# Editing a minibinder against the THUMP domain of methyltransferase K/L

The target is the THUMP domain of ribosomal RNA large subunit methyltransferase K/L from Photobacterium profundum.

Target sequence: TAYRCCLWTRISSRIIQVLSEFTVRDDMDLYLGAAAINWTEYFSNATRIVVDFNGTNREIRNSQYGAMKVKDAIVDRFTKADLRRPNIDREQPDLRIHMRLSGEKGVLGLDM

Starting binder sequence: QHPHYSFDIFRITVDGRPLEVYVATRPLKKDRIRVYYNGRNMDVPASKDRAGIIANIRRKLNQ

Here is the predicted structure of the unmutated complex.
């Protein structure tokens, strides 16, 4: 399968663990789609994170804005669980959150 | 920034498993609402109350 091939090449390339695929028509879809993932099951609030957002579409025209919306959804998930929010660190993250937007298709995952 | 997104969170049971569902309360076109769960989304018919929305979610998931 693709995962078996990806594990073999992990020594020489990056591996993305896909968490979800959802329709992204607008910024509400982006926020709520990301917020509906239970992020606290994947990492603790001690993890330094960064969101890499690639691509745009008709409604999400700025990838930096898109990255901010995904980050907000993640942080809000920790806050709702009564946890301190994870730190955002572009320079030395422990975990890179990957979002790719192609038309209305959003793919969200972890780049470990 | 998220305060301008109106939504509710439902915790329901589907086939004996708990499921947390985010429900956008702002109507979409043609009396549809968008629901978000476990990183996916889908549209279901709107309903007057919570029980109706849940029934529509269950119906959609049961196909």
């Amino acid at each position: 399968t693709a995962y078996r091939c990806c594990l073999w090449t992990r020594i020489s390339s990056r591996i993305i663990q896909v968490l979800s695929e959802f329709t992204v028509r607008d910024d509400m879809d982006l926020y709520l789609g990301a917020a509906a993932i239970n992020w606290t099951e994947y990492f603790s609030n001690a993890t330094r994170i960064v969101v890499d957002f690639n691509g745009t579409n008709r409604e999400i025209r700025n990838s930096q804005y898109g990255a901010m919306k995904v980050k907000d959804a993640i942080v809000d998930r920790f806050t709702k669980a009564d946890l301190r929010r994870p730190n955002i660190d572009r320079e030395q993250p422990d975990l890179r959150i990957h979002m790719r937007l192609s038309g209305e298709k959003g793919v969200l995952g972890l780049d470990m | 920034q998220h305060p301008h997104y109106s939504f509710d969170i439902f915790r329901i049971t589907v086939d004996g498993r708990p499921l947390e569902v985010y429900v956008a309360t702002r109507p979409l076109k043609k009396d549809r609402i968008r629901v978000y769960y476990n990183g996916r989304n889908m549209d279901v018919p709107a309903s007057k109350d919570r029980a109706g929305i849940i029934a529509n979610i269950r119906r959609k998931l049961n196909q």

Every structure and binding effect described here is predicted by computer, and none has been measured in a laboratory.

## 1. What does R26L do in the binder's loop?

R26L is predicted to destabilize the complex relative to the starting design, which stays the template for further edits. Arginine forms a salt bridge with target D26 and rests against target M28, whereas leucine only grazes M28. Binder N41 also stops packing against target T23. Losing the charge pair may contribute to the cost.

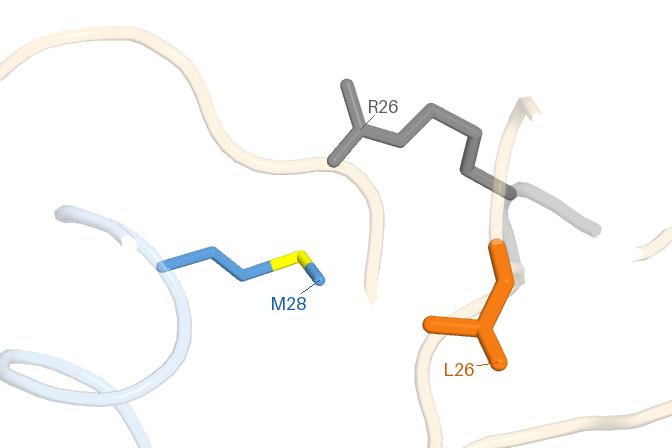
R26L near target M28, with the old binder overlaid on the new pose, the old side chain gray, the new one orange and target residues blue. In every panel, a dashed line is a polar contact in that particular model; the text follows the consensus of the predictions, so the two can differ.

## 2. How does the mutant G39L fare?

G39L is predicted to destabilize the complex greatly. The backbone of this loop glycine hydrogen-bonds to target S20, but the mutant has no reliable placement on the target. Glycine permits tight turns and close approaches that leucine may not manage.

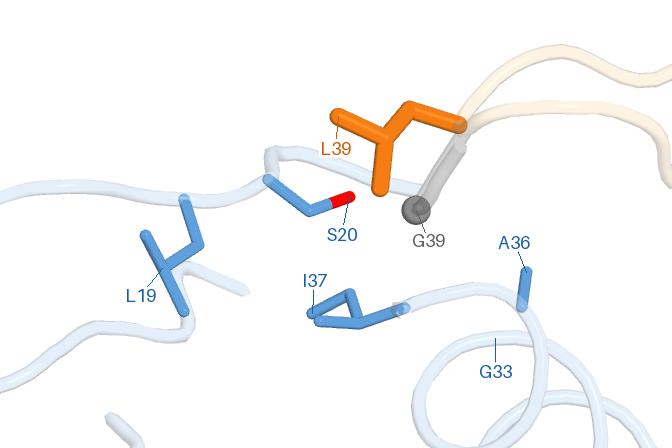
G39L beside target L19, S20, G33, A36 and I37.

## 3. What follows from H4T with N41D?

Together, H4T and N41D are predicted to destabilize the complex severely. In the template, H4 on strand 1 only brushes target D27, while N41 on strand 4 lies against target T23 and hydrogen-bonds to its backbone. The mutant cannot be positioned with confidence. Aspartate lacks asparagine's hydrogen-bond donor and brings negative charge near target D29, a plausible problem, though H4T may share the blame.

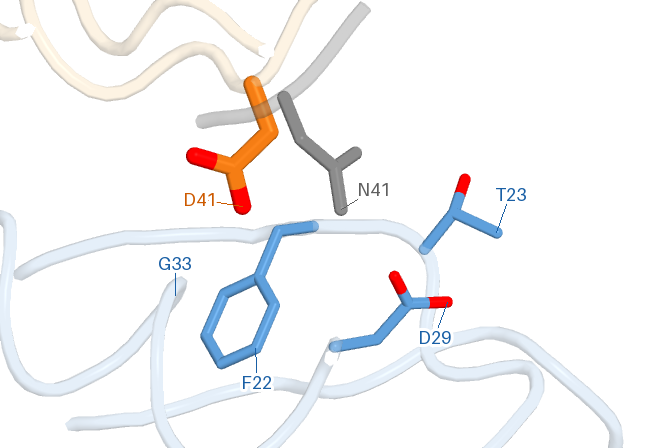
N41D overlaid on the earlier pose, with target F22, T23, D29 and G33.

## 4. What happens with N41V?

N41V is predicted to stabilize the complex greatly, and this mutant becomes the template. Valine gives up the hydrogen bond to target T23 and sits against target D29 as the whole binder shifts.

Binder H2 moves from target Y31 to Y65 and M68, and the backbone of binder P3 gains a hydrogen bond to target K69. Binder Y5 loses its own bond to K69, and binder F7 leaves target L32. The benefit probably owes more to the new pose than to valine's own contact.

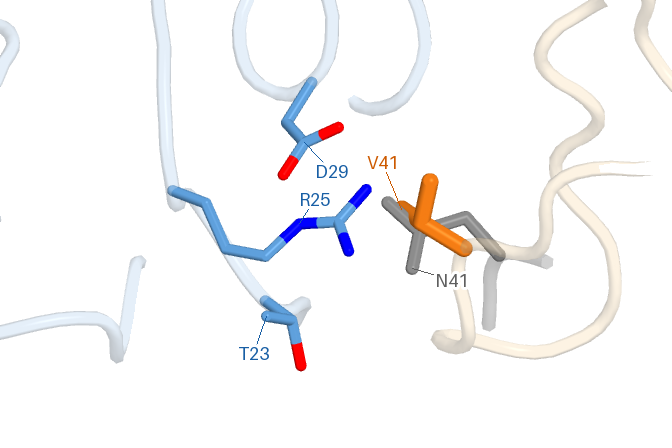
N41V with target T23, R25 and D29, the old binder overlaid on the new pose.

## 5. How do Y22W and V35L affect the complex?

Y22W with V35L is predicted to destabilize it by a wide margin, so the template stands. On strand 2, tyrosine covers target L32 and A36, whereas tryptophan meets A36 and R77. Position 35 on strand 3 has only marginal contact with L32 either way, and binder Y36 loses target F22. The larger residues may disturb the sheet's fit, but their effects cannot be separated.

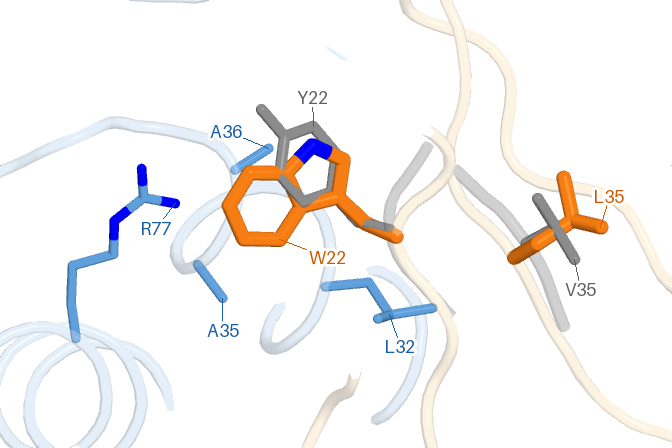
Y22W and V35L with target L32, A35, A36 and R77.

## 6. What comes of F7Y and R26V?

The pair F7Y and R26V is predicted to destabilize the complex and is not kept. F7 on strand 1 nestles among target Y31, A35, D76, R77 and K80. Tyrosine keeps most of this, trading packing on R77 for a hydrogen bond. Position 26 just skims target M28 before and after. These contacts do not explain the loss.

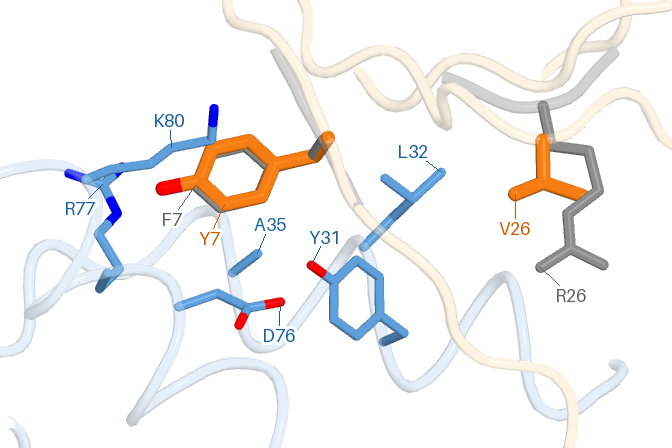
F7Y and R26V, with target Y31, L32, A35, D76, R77 and K80.

## 7. What is the effect of R34F?

R34F is predicted to destabilize the complex sharply. Although close to the positive target R25, this strand 3 arginine forms salt bridges with target D26 and D29 and leans on M28. The mutant adopts a different pose, with phenylalanine against target R100 and S102. The salt bridges thus appear to help hold the binder at its site.

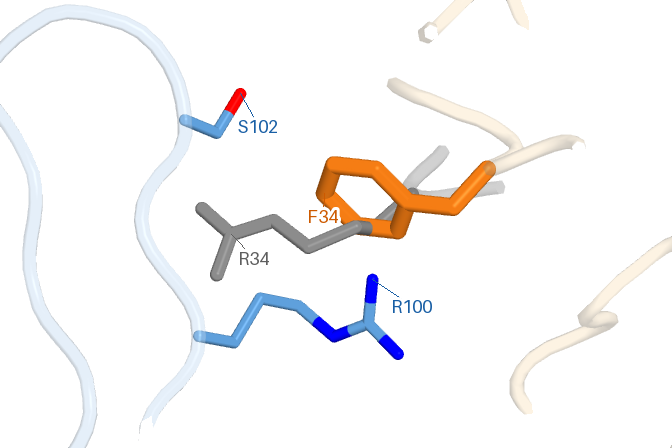
R34F with target R100 and S102, the old binder overlaid on the new pose.

## 8. Where do Y5E and R34Y lead?

Combining Y5E with R34Y is predicted to destabilize the complex. Y5 on strand 1 hydrogen-bonds to target D27 and Y31 and packs among D27, M28, Y31 and K69. The mutant docks differently: E5 lies by target I16 and V18, near the like-charged E21, and forms a salt bridge with R100, which Y34 also contacts. Since R34F alone displaces the binder, losing the arginine could account for the move.

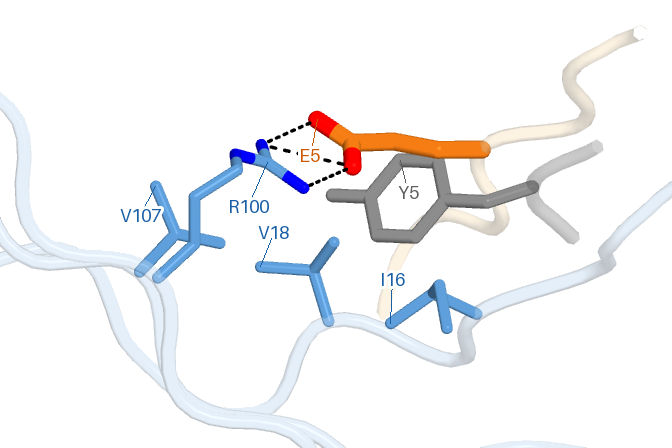
Y5E with target I16, V18, R100 and V107, the old binder overlaid on the new pose.

## 9. What does L28F change?

L28F is predicted to leave the stability of the complex about the same, and the template keeps leucine. This loop residue touches target M28, while phenylalanine finds no lasting partner. The contact seems dispensable.

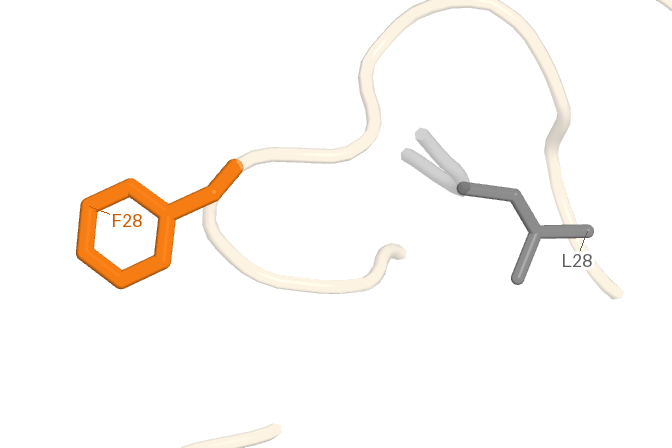
L28F, with the old binder overlaid on the new pose and no target residue near enough to draw.

## 10. How does S6F with F7I turn out?

A large destabilization of the complex is predicted for S6F with F7I. On strand 1, S6 lightly touches target Y31 and D76, while F7 packs broadly and hydrogen-bonds through its backbone to target K80. No dependable pose emerges for the mutant. Isoleucine may fill the ring's place poorly, or the added bulk at position 6 may interfere.

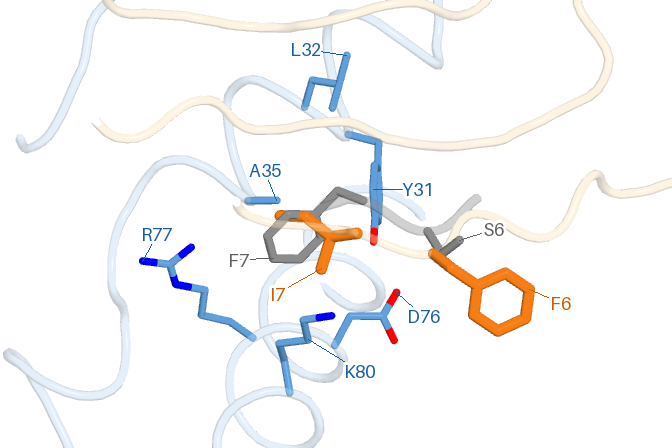
F7I and S6F with target Y31, L32, A35, D76, R77 and K80.

## 11. What about S6E and Y22L?

S6E and Y22L together are predicted to have little effect on stability and are not carried forward. E6 stays at the fringe of target Y31, and L22 covers target A35 and A36 instead of L32 and A36. Binder P27 replaces L28 against target M28, and binder Y36 loses target L32. Position 22 apparently can do without an aromatic ring.

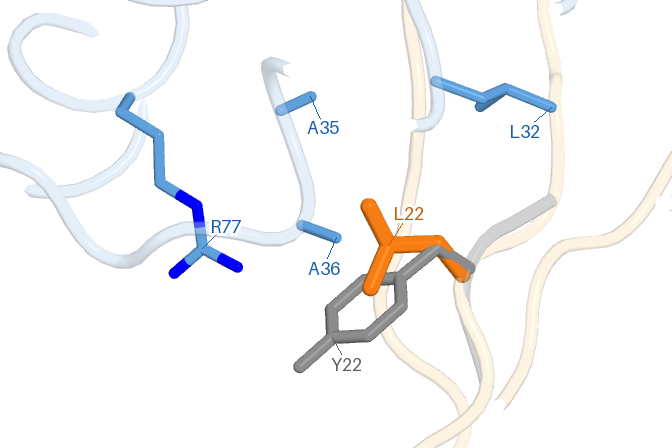
Y22L with target L32, A35, A36 and R77.

## 12. What do P3Y and Y5W bring?

P3Y plus Y5W is predicted to destabilize the complex. Loop position 3 retains its backbone hydrogen bond to target K69. Tryptophan keeps target M28 and Y31 but loses the hydrogen bond to D27 and the packing against D27 and K69. Binder H2 also leaves target Y65. The missing Y5 hydroxyl is a likely factor, though neither edit is tested alone.

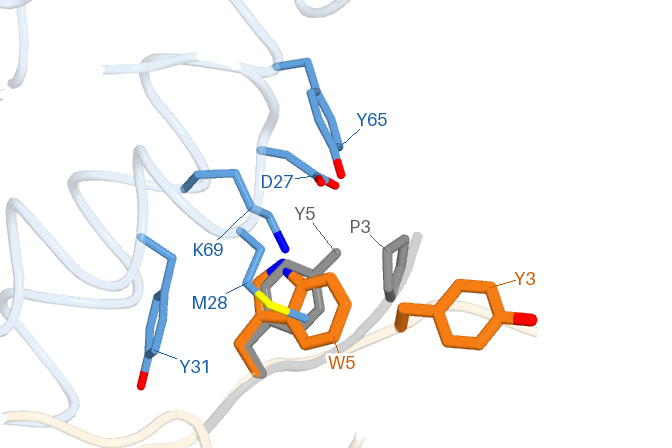
Y5W and P3Y with target D27, M28, Y31, Y65 and K69.

## 13. How does the complex respond to P18E and Y36N?

P18E with Y36N is predicted to stabilize the complex, and both edits enter the template. Position 18 on strand 2 has no persistent target contact in either form. On strand 3, Y36 spans target F22, L32, G33 and A36, while asparagine touches only L32.

Binder G39 gains a backbone hydrogen bond with target T23, and binder V41 adds packing on target T23 and R25. The smaller residue may let this edge settle closer, but P18E could also contribute.

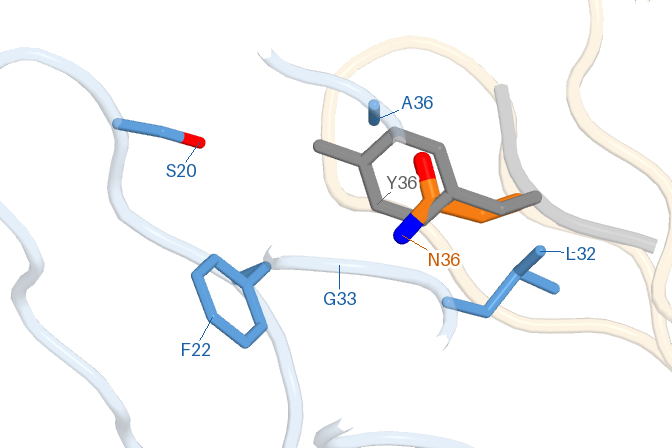
Y36N with target S20, F22, L32, G33 and A36.

## 14. What does V41N do in this template?

V41N, which restores the original residue, is predicted to stabilize the complex and gives the new template. Valine simply rests on target T23, R25 and D29. Asparagine hydrogen-bonds to the backbones of T23 and D29 and to the D29 side chain. Binder R34 adds packing on D29 and binder N36 on target A36, while binder Y22 loses target L32 and binder G39 its bond to T23.

Valine is favored in the starting design and asparagine here, so the preference evidently depends on the surroundings, perhaps on the smaller residue at position 36.

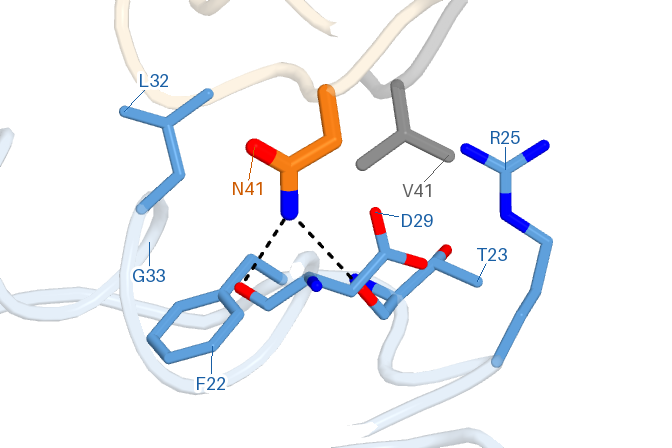
V41N with target F22, T23, R25, D29, L32 and G33.

## 15. What results from P3E and D43Y?

The mutant carrying P3E and D43Y is predicted to destabilize the complex. E3 preserves the backbone bond to target K69, but on strand 4, tyrosine replaces D43's salt bridge to target R25 with simple packing. Binder N41 loses a hydrogen bond to target D29, and binder L28 and R34 lose some packing. The broken charge pair is a reasonable suspect, although P3E is not ruled out.

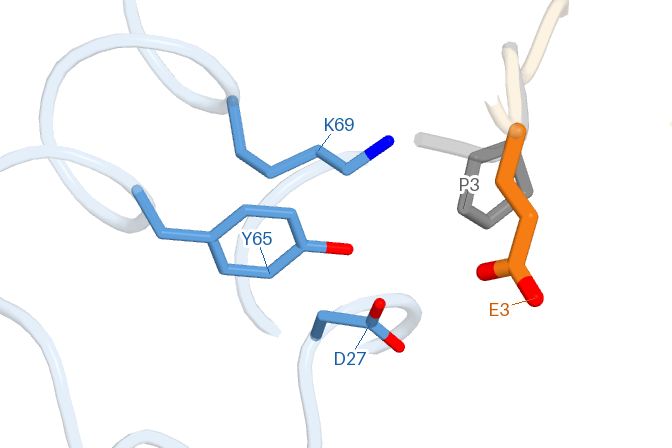
P3E with target D27, Y65 and K69.

## 16. How does F7L compare?

F7L is predicted to destabilize the complex. Leucine keeps target Y31, A35 and the backbone bond to K80, but no longer packs against D76, R77 or K80. Other contacts rearrange: binder Y5 loses target K69, binder A24 and L28 leave target M28, and binder R32 reaches target D26 and M28. The reach of the flat ring seems to matter beyond hydrophobicity alone.

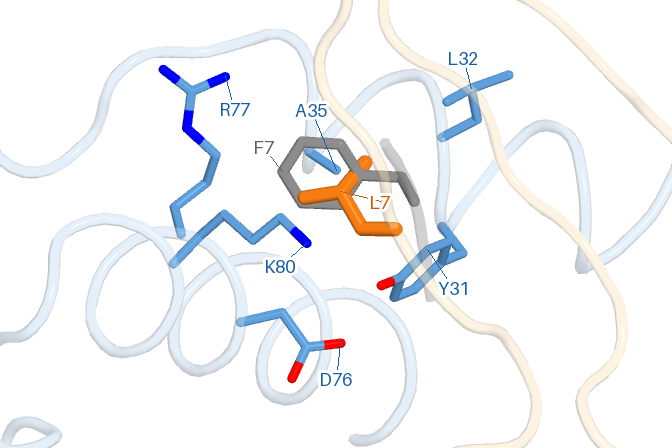
F7L with target Y31, L32, A35, D76, R77 and K80.

## 17. What does R26K mean for the complex?

R26K is predicted neither to stabilize nor to destabilize it appreciably, so arginine stays. Both side chains lie against target M28. Being long and positively charged, they probably serve equally well.

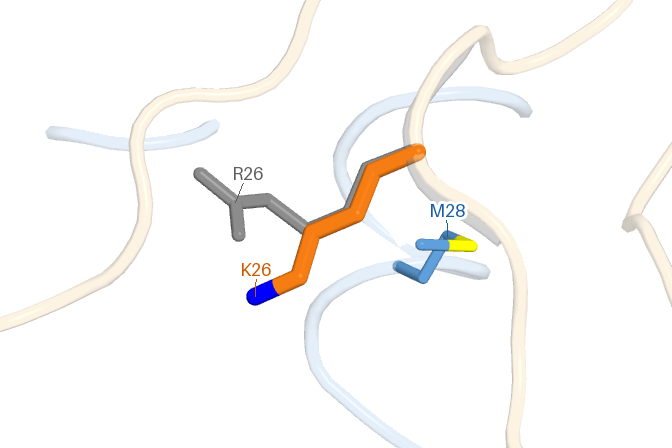
R26K beside target M28.

## 18. And what does P3K do?

With P3K, predicted stability is essentially unchanged, and the template keeps proline. The hydrogen bond to target K69 persists, as it does with tyrosine and glutamate, presumably because it uses the binder's backbone.

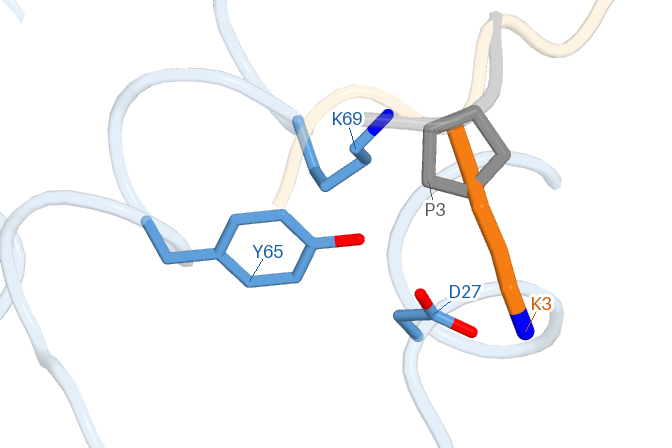
P3K with target D27, Y65 and K69.

## What does this target want from a binder?

The best design is the template from mutant 14, which differs from the start only by P18E and Y36N. It is predicted to form a far more stable complex, with a confidently modelled interface.

Final binder sequence: QHPHYSFDIFRITVDGRELEVYVATRPLKKDRIRVNYNGRNMDVPASKDRAGIIANIRRKLNQ

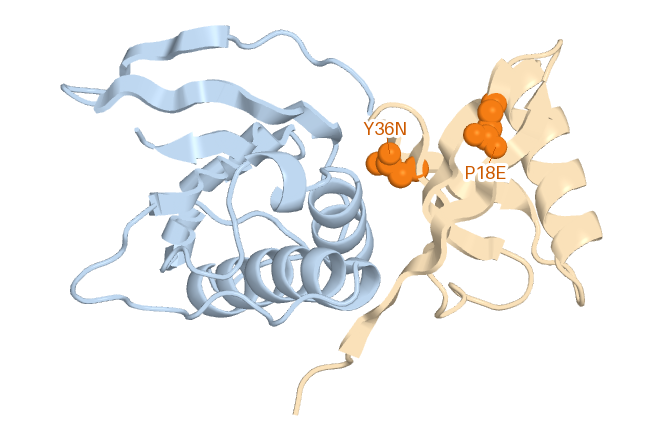
The final complex, with the target pale blue, the binder pale orange and side chains that differ from the start as orange spheres.

The predictions favor aromatic residues on the binder's first strand. Y5 covers target M28 and Y31 while hydrogen-bonding to D27, and F7 reaches from target Y31 and A35 to D76, R77 and K80, beside a salt bridge from binder D8 to K80.

They also favor complementary polar groups around target residues 23 to 29: binder R34 for D26 and D29, binder N41 for T23 and D29, and probably binder D43 for R25. Asparagine is favored at binder position 36, at least alongside E18, and that setting appears to suit N41. Arginine or lysine serves at binder position 26, while positions 3 and 28 show some tolerance.

The clearest edits to avoid, by these predictions, are an aromatic residue in place of R34, leucine's bulk at G39, and shrinking F7 to leucine. Tryptophan at binder position 5 or 22 and aspartate at 41 also look unfavorable, though each appears only in combination with another edit.